A nanobody against UPF0102 protein CTC_01256

The starting design was a 116-residue nanobody that sat against a helix of its target, the UPF0102 protein CTC_01256 from Clostridium tetani. All structures and binding effects described here were computed rather than measured.

Target sequence: MNSYNKQIGNIGEAVAENYLIQNGYIILDRNFSCRVGEIDIIGKDGDIISFLEVKSRYGNLYGSPGESVNFAKQYKIYKTAQLYILKKKLNRFYFRFDVIEIIFNNYNDDYSIRLIKDAFQL

Starting nanobody: QLQLVESGGGLVQAGGSMRLSCAASGSIIGYTMGWHRQAPGKQRELVAAILDDTTYYDDSVKGRFTISRDNTKNTVYLQMNSLKVEDTAVYYCARYPPGFAEPDYWGQGTQVTVSS

Modelled complex:
Amino acid sequence: MNSYNKQIGNIGEAVAENYLIQNGYIILDRNFSCRVGEIDIIGKDGDIISFLEVKSRYGNLYGSPGESVNFAKQYKIYKTAQLYILKKKLNRFYFRFDVIEIIFNNYNDDYSIRLIKDAFQL
Amino acid sequence: QLQLVESGGGLVQAGGSMRLSCAASGSIIGYTMGWHRQAPGKQRELVAAILDDTTYYDDSVKGRFTISRDNTKNTVYLQMNSLKVEDTAVYYCARYPPGFAEPDYWGQGTQVTVSS
């Protein structure tokens, strides 16, 4: 595994968490995992439990096309979320799957953030 | 329509053991399966759940109960050890659609009574 890519992922998750808090989310969990999959951030957006996938990369100053979470990854997230809901007894809440995309500038410390609420449904 | 049929309940002394079975009329592969219980005057509560090789247990039964499944028989089991009077309830088998928090099928239930 490339140490540089792992560092970008860790930085991206920290940036995402701060952005979510600033936007009124309550963070419930980070990096929840089990044998069926993992979820990067679990937060509460008002009355909605949000299961978030964080995508981070370097990009150009004019942006780049976003990539959707592929079906195999979506299915793993769905199964993992189901177990989390059961474990934490969150059956009475509404649920949503969000994606947060962070594009770091290649030439300085700038970055852009795009939060895509309700990014996928099964 | 999928049918879930629980069996194995009955009367047992405190400290004893009992194994519940839930036979499904169709495939349970890929589904989360759960055991719930409802004691008199209480709400139905999740006791244990299993998806593939990942299990969950309510804190009140952890270490005493074991959920397992046999996909070739479409059957889910609940092994209950060190039973307490507080475990007295109707036990229900349930199936969850992938990614949903609410079961789509329930069994009729089997009574477990733990005497002191």
């Amino acid at each position: 595994m490339n140490s540089y890519n792992k560092q970008i992922g860790n930085i991206g998750e920290a940036v995402a968490e701060n952005y979510l808090i600033q936007n009124g989310y309550i963070i419930l969990d980070r990096n929840f995992s089990c044998r069926v999959g993992e979820i990067d951030i679990i937060g509460k957006d008002g009355d909605i439990i949000s299961f978030l996938e964080v995508k981070s990369r370097y990009g150009n100053l004019y942006g780049s096309p976003g990539e959707s979470v592929n079906f195999a990854k979506q299915y793993k997230i769905y199964k993992t979320a189901q177990l989390y809901i059961l474990k934490k007894k969150l059956n009475r809440f509404y649920f949503r799957f969000d994606v947060i995309e962070i594009i770091f500038n290649n030439y300085n410390d700038d970055y852009s953030i795009r939060l895509i609420k309700d990014a996928f449904q099964l | 329509q999928l049918q879930l049929v629980e069996s194995g309940g009955g009367l047992v002394q405190a400290g004893g053991s009992m194994r519940l079975s839930c036979a499904a009329s169709g495939s349970i592969i890929g589904y989360t399966m759960g055991w719930h219980r409802q004691a008199p005057g209480k709400q139905r509560e999740l006791v244990a759940a299993i998806l593939d090789d990942t299990t969950y247990y309510d804190d009140s039964v952890k270490g005493r109960f074991t959920i397992s499944r046999d996909n070739t028989k479409n059957t889910v089991y609940l092994q209950m050890n060190s039973l307490k009077v507080e475990d007295t309830a109707v036990y229900y088998c349930a199936r969850y659609p992938p990614g949903f928090a609410e079961p789509d099928y329930w069994g009729q239930g089997t009574q477990v009574t733990v005497s002191s």

Numbering runs sequentially along each chain and follows no antibody scheme. The target's helix presented a face running from Tyr75 to Lys87, with Gln82 near the middle. That glutamine formed hydrogen bonds with the binder's Thr32 in CDR1 and with the backbone of Pro97 and Phe100 in CDR3. From CDR2, Leu51 lay against the target's Val36, Lys79 and Leu83, while Asp52, Asp53 and Asp58 made salt bridges with Lys79, Arg35 and Lys89, respectively. The binder's Leu46 and Tyr96 covered the target's Leu86, and its Ala101 rested on Ile85 and Phe95. Each variant was built on the best design so far, the working design, and compared with it.

Swapping in Phe100→Ser in CDR3 left the nanobody a weaker predicted binder. Phe100 had bonded to the target's Gln82 through its backbone, and with serine the complex could not be placed reliably. Serine has the same backbone groups, so that bond alone does not explain the loss. The starting design was retained.

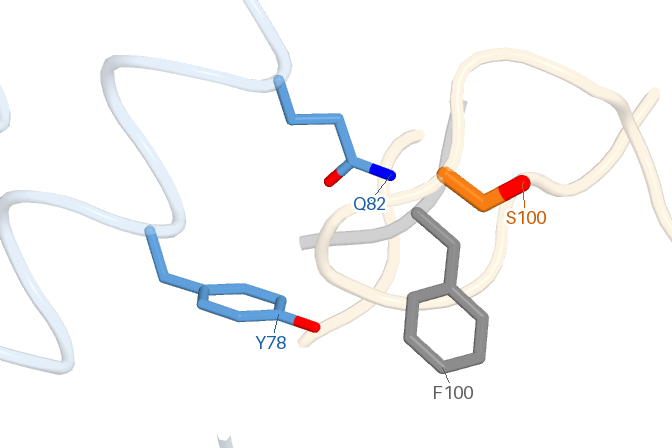
Phe100→Ser, with the old side chain in gray, the new one in orange and the target's Tyr78 and Gln82 in blue. Only one of the repeated predictions is pictured each time, with dashes for its possible hydrogen bonds; only those that persist from model to model count as bonds in the text.

Predicted binding with Thr54→Ala in CDR2 improved. Threonine had rested on the target's Leu83, whereas alanine reached both Leu83 and Val36. A small side chain with no hydroxyl plausibly suits that hydrophobic spot better. Elsewhere, the binder's Leu51 came against Tyr78 and its Asp52 against Tyr75, while Thr32 and Pro97 gave up their hydrogen bonds to Gln82. This variant became the working design.

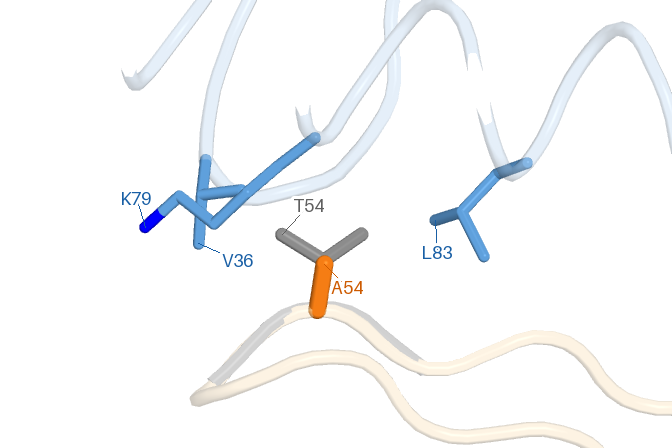
Thr54→Ala near the target's Val36, Lys79 and Leu83, with the old binder laid onto the new pose.

For Ala49→Leu in CDR2, the computed call was that binding was sharply down. Alanine had only grazed the target's Leu86, and the leucine variant had no dependable binding geometry. A light contact need not mean there is room to grow: the larger side chain probably crowded either the helix or its own neighbors in the binder. Ala49 stayed.

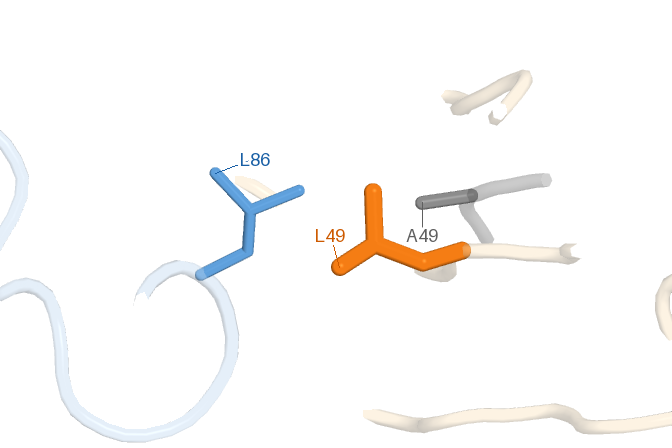
Ala49→Leu beside the target's Leu86.

According to the prediction, the Phe100→Trp variant bound the target less well than the working design. Phenylalanine had supplied a backbone hydrogen bond to the target's Gln82, but with tryptophan the arrangement was too uncertain to assign contacts. The larger indole ring may have been hard to accommodate, and the mutation was dropped.

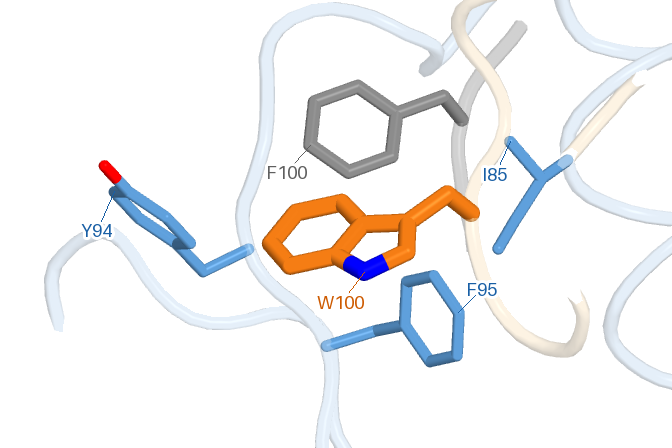
Phe100→Trp with the target's Ile85, Tyr94 and Phe95.

Asp52→Phe in CDR2 was predicted to strongly disfavor complex formation. In the working design the aspartate lay against the target's Tyr75, and at the start it had paired with Lys79. No convincing complex emerged with phenylalanine. Losing a negative charge near that lysine, adding a bulky ring, or both could account for this. Asp52 was kept.

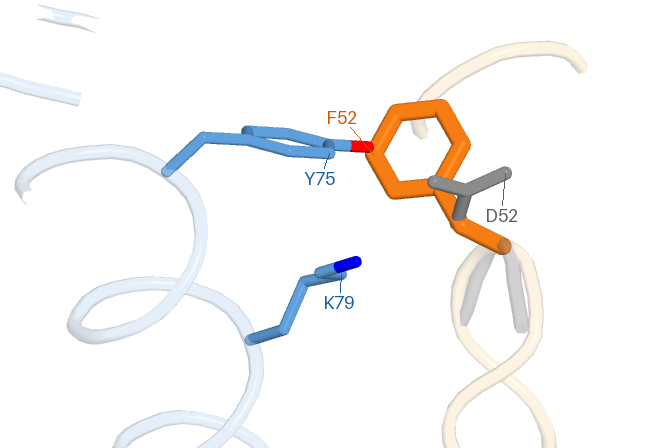
Asp52→Phe near the target's Tyr75 and Lys79, with the variant laid onto the earlier design's pose.

Introducing Phe100→Gly gave about as good a binder in the prediction. Glycine kept the backbone hydrogen bond to the target's Gln82, suggesting that the phenyl ring was dispensable. The binder's Thr32 and Pro97 regained their bonds to Gln82 and Asp58 bridged to Lys89, while Leu51 and Asp52 came away from Tyr78 and Tyr75. These changes may have balanced out, and the working design stayed as it was.

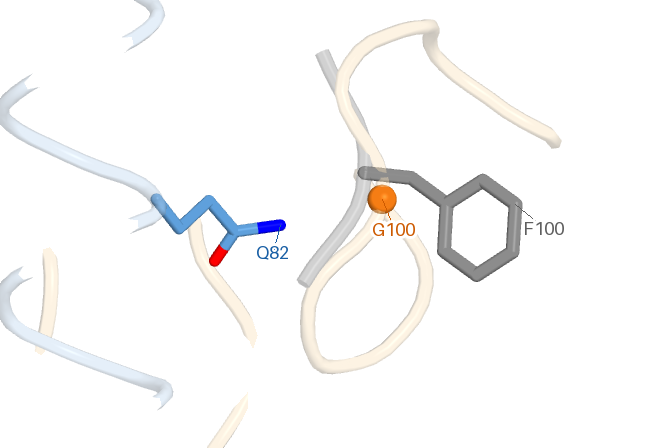
Phe100→Gly beside the target's Gln82, with the old binder laid onto the new pose.

Modelled binding with Pro98→Arg in CDR3 held about level. Proline and arginine alike only brushed the target's Tyr78 and Leu122, which may be why so different a side chain was tolerated. The binder's Phe100 lost its backbone bond to Gln82 with no evident net cost. The mutation was not carried forward.

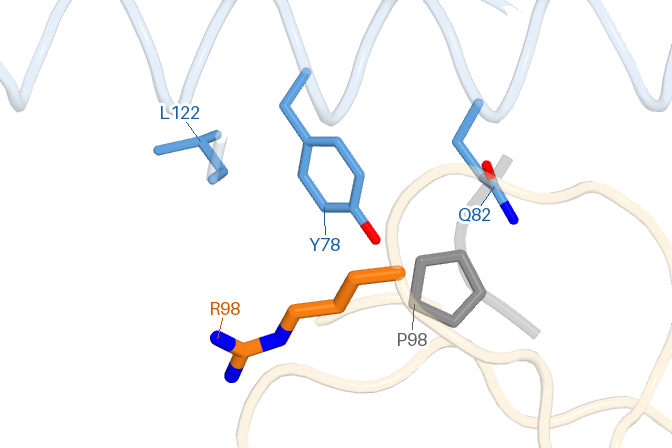
Pro98→Arg with the target's Tyr78, Gln82 and Leu122.

The prediction for Leu51→Val in CDR2 was that binding went up. Leucine had lain across the target's Tyr78, Lys79 and Gln82, and valine settled on Lys79 and Leu83. The binder's Gly30 gained a backbone hydrogen bond to Lys79, and Thr32 and Pro97 bonded to Gln82 again. In exchange, Asp53 lost polar contacts with Arg35 and Lys79, and Ala54 left Leu83. The shorter hydrophobic side chain may have let CDR1 sit closer to the helix. The working design now carried Val51 and Ala54.

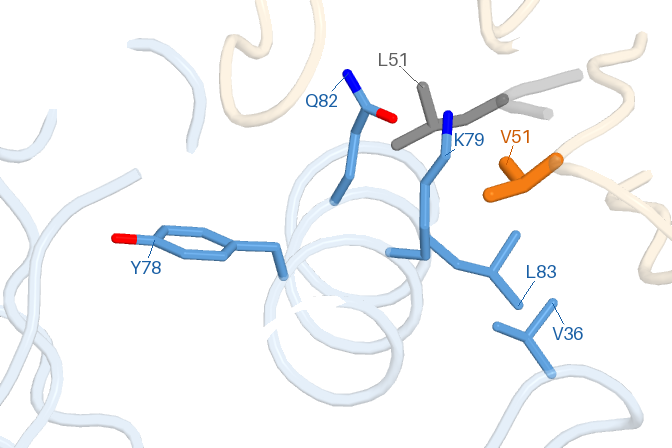
Leu51→Val among the target's Val36, Tyr78, Lys79, Gln82 and Leu83.

As computed, the variant combining Asp52→Tyr and Asp58→Tyr in CDR2 bound far worse than the working design. Asp52 had been tucked against the target's Tyr75 and Lys79, with a hydrogen bond to the first and a salt bridge to the second, and Asp58 had paired with Lys89. With the tyrosines, the binder found no well-defined position. Removing acids opposite lysines is a plausible cause and echoes Asp52→Phe, although the cost cannot be divided between the mutations. Both were discarded.

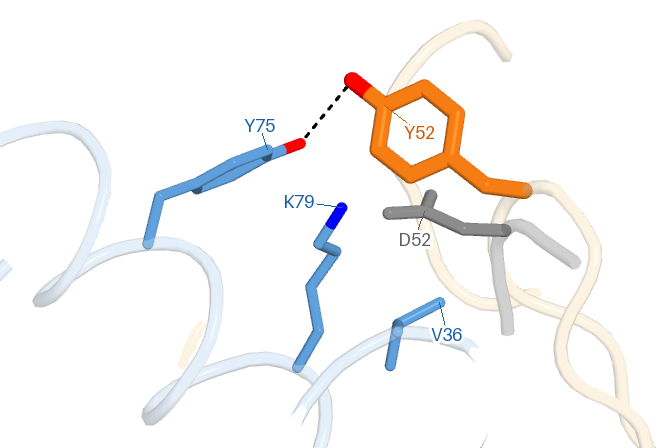
Asp52→Tyr near the target's Val36, Tyr75 and Lys79.

Together, Thr32→Asp in CDR1 and Thr55→Tyr in CDR2 were expected to weigh heavily against complex formation. Thr32 had leaned on the target's Gln82 and hydrogen-bonded to it, while Thr55 had made only glancing contact with Leu83. The variant gave no trustworthy complex. A charge buried against the helix or an oversized ring in CDR2 could be responsible, but neither mutation was tried alone. Both threonines stayed.

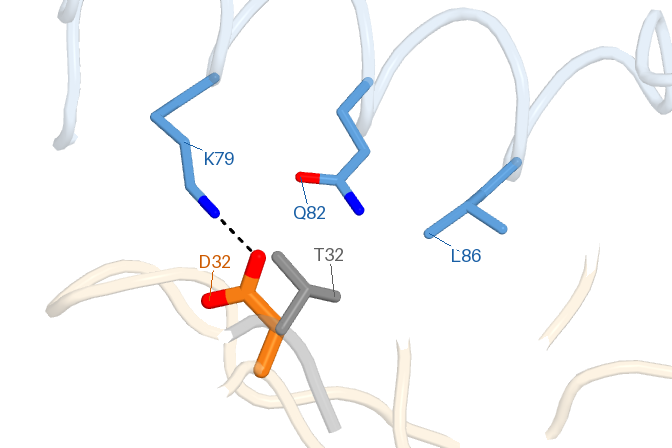
Thr32→Asp with the target's Lys79, Gln82 and Leu86.

Putting Phe100→Gly into the design that now contained Val51 left predicted binding about the same. Once more the backbone bond to the target's Gln82 survived without the ring. CDR2 gained packing against Arg35 and Val36, while the binder's Gly30 lost its bond to Lys79, Thr32 its packing on Gln82 and Ala101 its contact with Ile85. The glycine was not adopted.

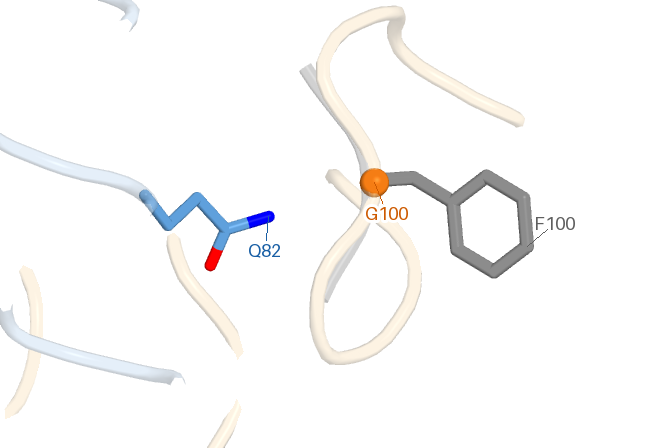
Phe100→Gly and the target's Gln82.

Predicted binding with Gly99→Leu and Phe100→Ser together in CDR3 improved greatly. Gly99 had scarcely reached the target's Tyr78 and Gln82. Leucine nestled against Tyr78 and Ile85 on the helix and the strand residues Phe95 and Phe97, and its backbone bonded to Gln82, as did that of Ser100. The binder's Val51, Asp53 and Ala54 gained packing on Gln82, Arg35 and Val36, respectively, while Thr32 and Pro97 lost their bonds to Gln82 and Ala101 drew back from Ile85.

Burying a leucine in that hydrophobic patch is an attractive explanation, particularly as Phe100→Ser alone had been unfavorable in the starting design. Still, Gly99→Leu was never made alone, so the gain belongs to the pair. Both entered the working design.

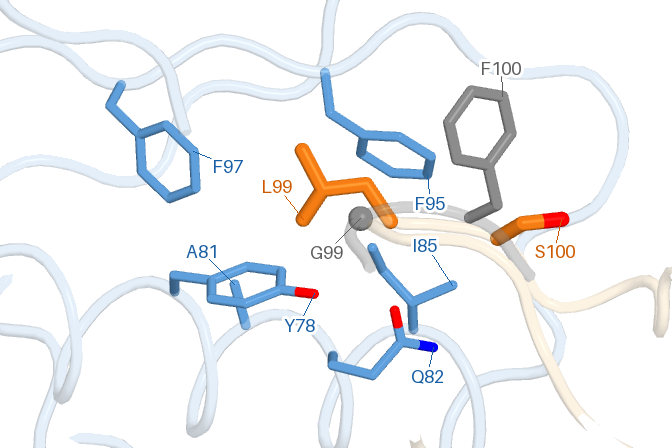
Gly99→Leu and Phe100→Ser with the target's Tyr78, Ala81, Gln82, Ile85, Phe95 and Phe97, the old binder laid onto the new pose.

For Asp53→Ala in CDR2, computed binding was essentially flat. Alanine lay against the target's Arg35 just as aspartate had, and the other contacts were unchanged. The carboxylate, which had formed a salt bridge at the start, apparently contributed little in this setting. The working design kept Asp53.

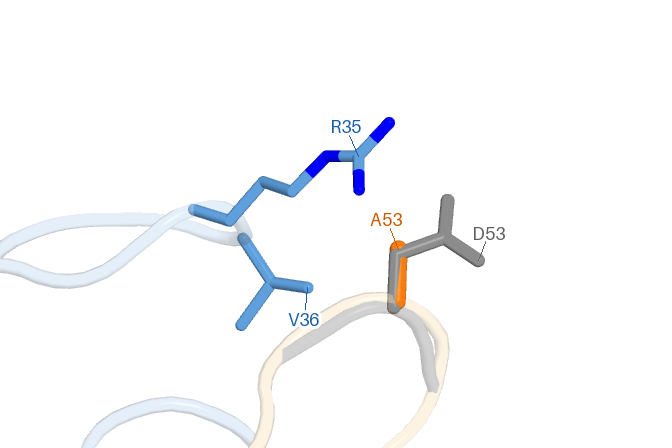
Asp53→Ala beside the target's Arg35 and Val36.

According to the prediction, the Asp53→Lys variant bound much as the working design did. Lysine also rested on the target's Arg35, despite their like charges, perhaps because its flexible tip could turn toward solvent. The neighboring Asp52 gained contact with Val36 and lost its hydrogen bond to Tyr75 and its hold on Lys79, so those interactions were not indispensable here. The lysine was not taken forward.

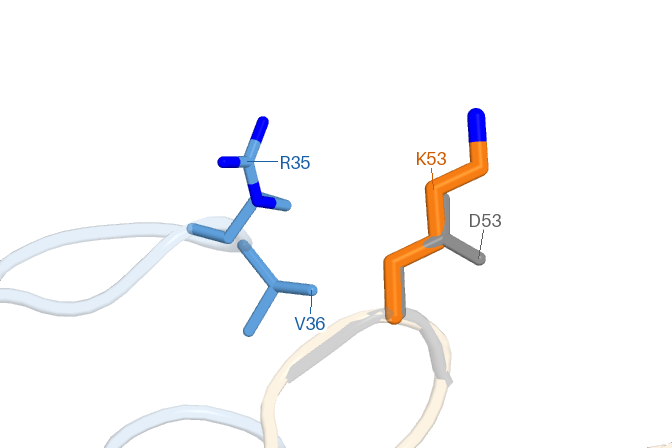
Asp53→Lys beside the target's Arg35 and Val36.

Ala101→Gln in CDR3 was computed to strongly disfavor complex formation. Alanine had sat lightly by the target's Ile85, Leu86, Leu90 and Asn91. Glutamine hydrogen-bonded to the backbone of Ile85 and Lys89 and pressed against Lys89 and Leu90. These added contacts do not explain the result, although stripping water from an amide or straining the loop might have outweighed them. Ala101 remained.

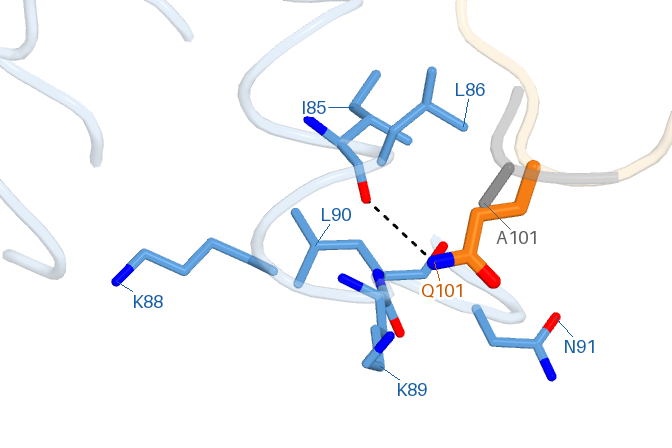
Ala101→Gln among the target's Ile85, Leu86, Lys88, Lys89, Leu90 and Asn91.

Swapping in Pro97→Asp and Leu99→Val in CDR3 left a far weaker predicted binder. Residue 97 only skimmed the target's Gln82 before and after. Valine, however, lost leucine's snug hydrophobic contacts and backbone bond, and just reached Tyr78, Phe95 and Leu122. The binder's Val51 and Asp53 lost packing too, although Ala101 gained contacts with Ile85 and Asn91, and Thr32 traded packing on Gln82 for a hydrogen bond. Valine was probably too short for the patch, but replacing a rigid proline with a charged residue may also have hurt. Neither was kept.

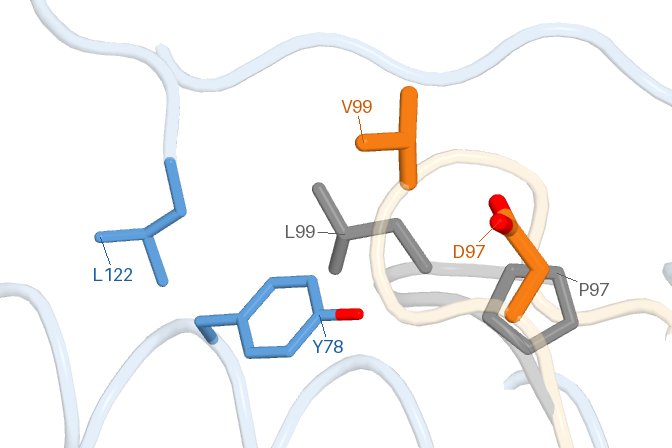
Pro97→Asp and Leu99→Val near the target's Tyr78 and Leu122, with the old binder laid onto the new pose.

The best design overall carried Leu51→Val, Thr54→Ala, Gly99→Leu and Phe100→Ser. It was predicted to bind far better than the start, and its interface was modelled with confidence.

Final nanobody: QLQLVESGGGLVQAGGSMRLSCAASGSIIGYTMGWHRQAPGKQRELVAAIVDDATYYDDSVKGRFTISRDNTKNTVYLQMNSLKVEDTAVYYCARYPPLSAEPDYWGQGTQVTVSS

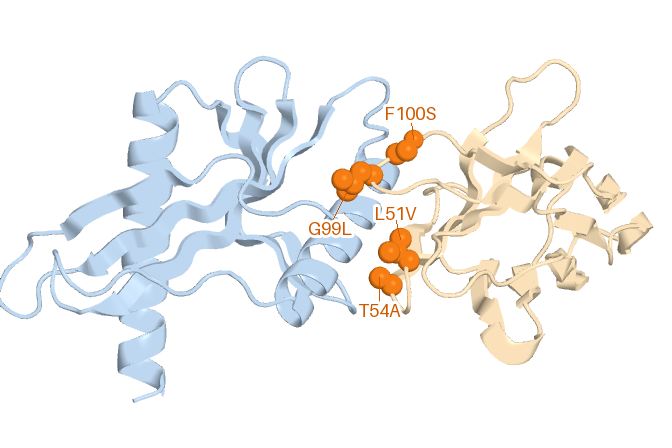
The final complex, with the target in pale blue, the binder in pale orange and the side chains that differ from the start as orange spheres.

The predictions favor a binder that covers the target's helix with closely fitted hydrophobic side chains and offers CDR3 backbone hydrogen bonds to Gln82. In CDR3, that means leucine at 99, reaching the target's Tyr78, Ile85, Phe95 and Phe97, paired with serine at 100. In CDR2, they favor a compact valine at 51, alanine at 54 beside the target's Cys34 and Val36, and aspartate at 52 facing Tyr75 and Lys79. The binder's Gly30, Thr32, Tyr56 and Tyr96 complete the contact along the helix, while positions 53 and 98 tolerated the replacements tried.

The predictions argue against aromatic rings at binder position 52, tryptophan at 100, serine at 100 on its own, and enlarging Ala49 to leucine or Ala101 to glutamine. They also disfavor Asp32 with Tyr55, Tyr52 with Tyr58, and Asp97 with Val99, each judged as a pair. On this target, added bulk was favored only in the variant that filled the hydrophobic patch between helix and strand.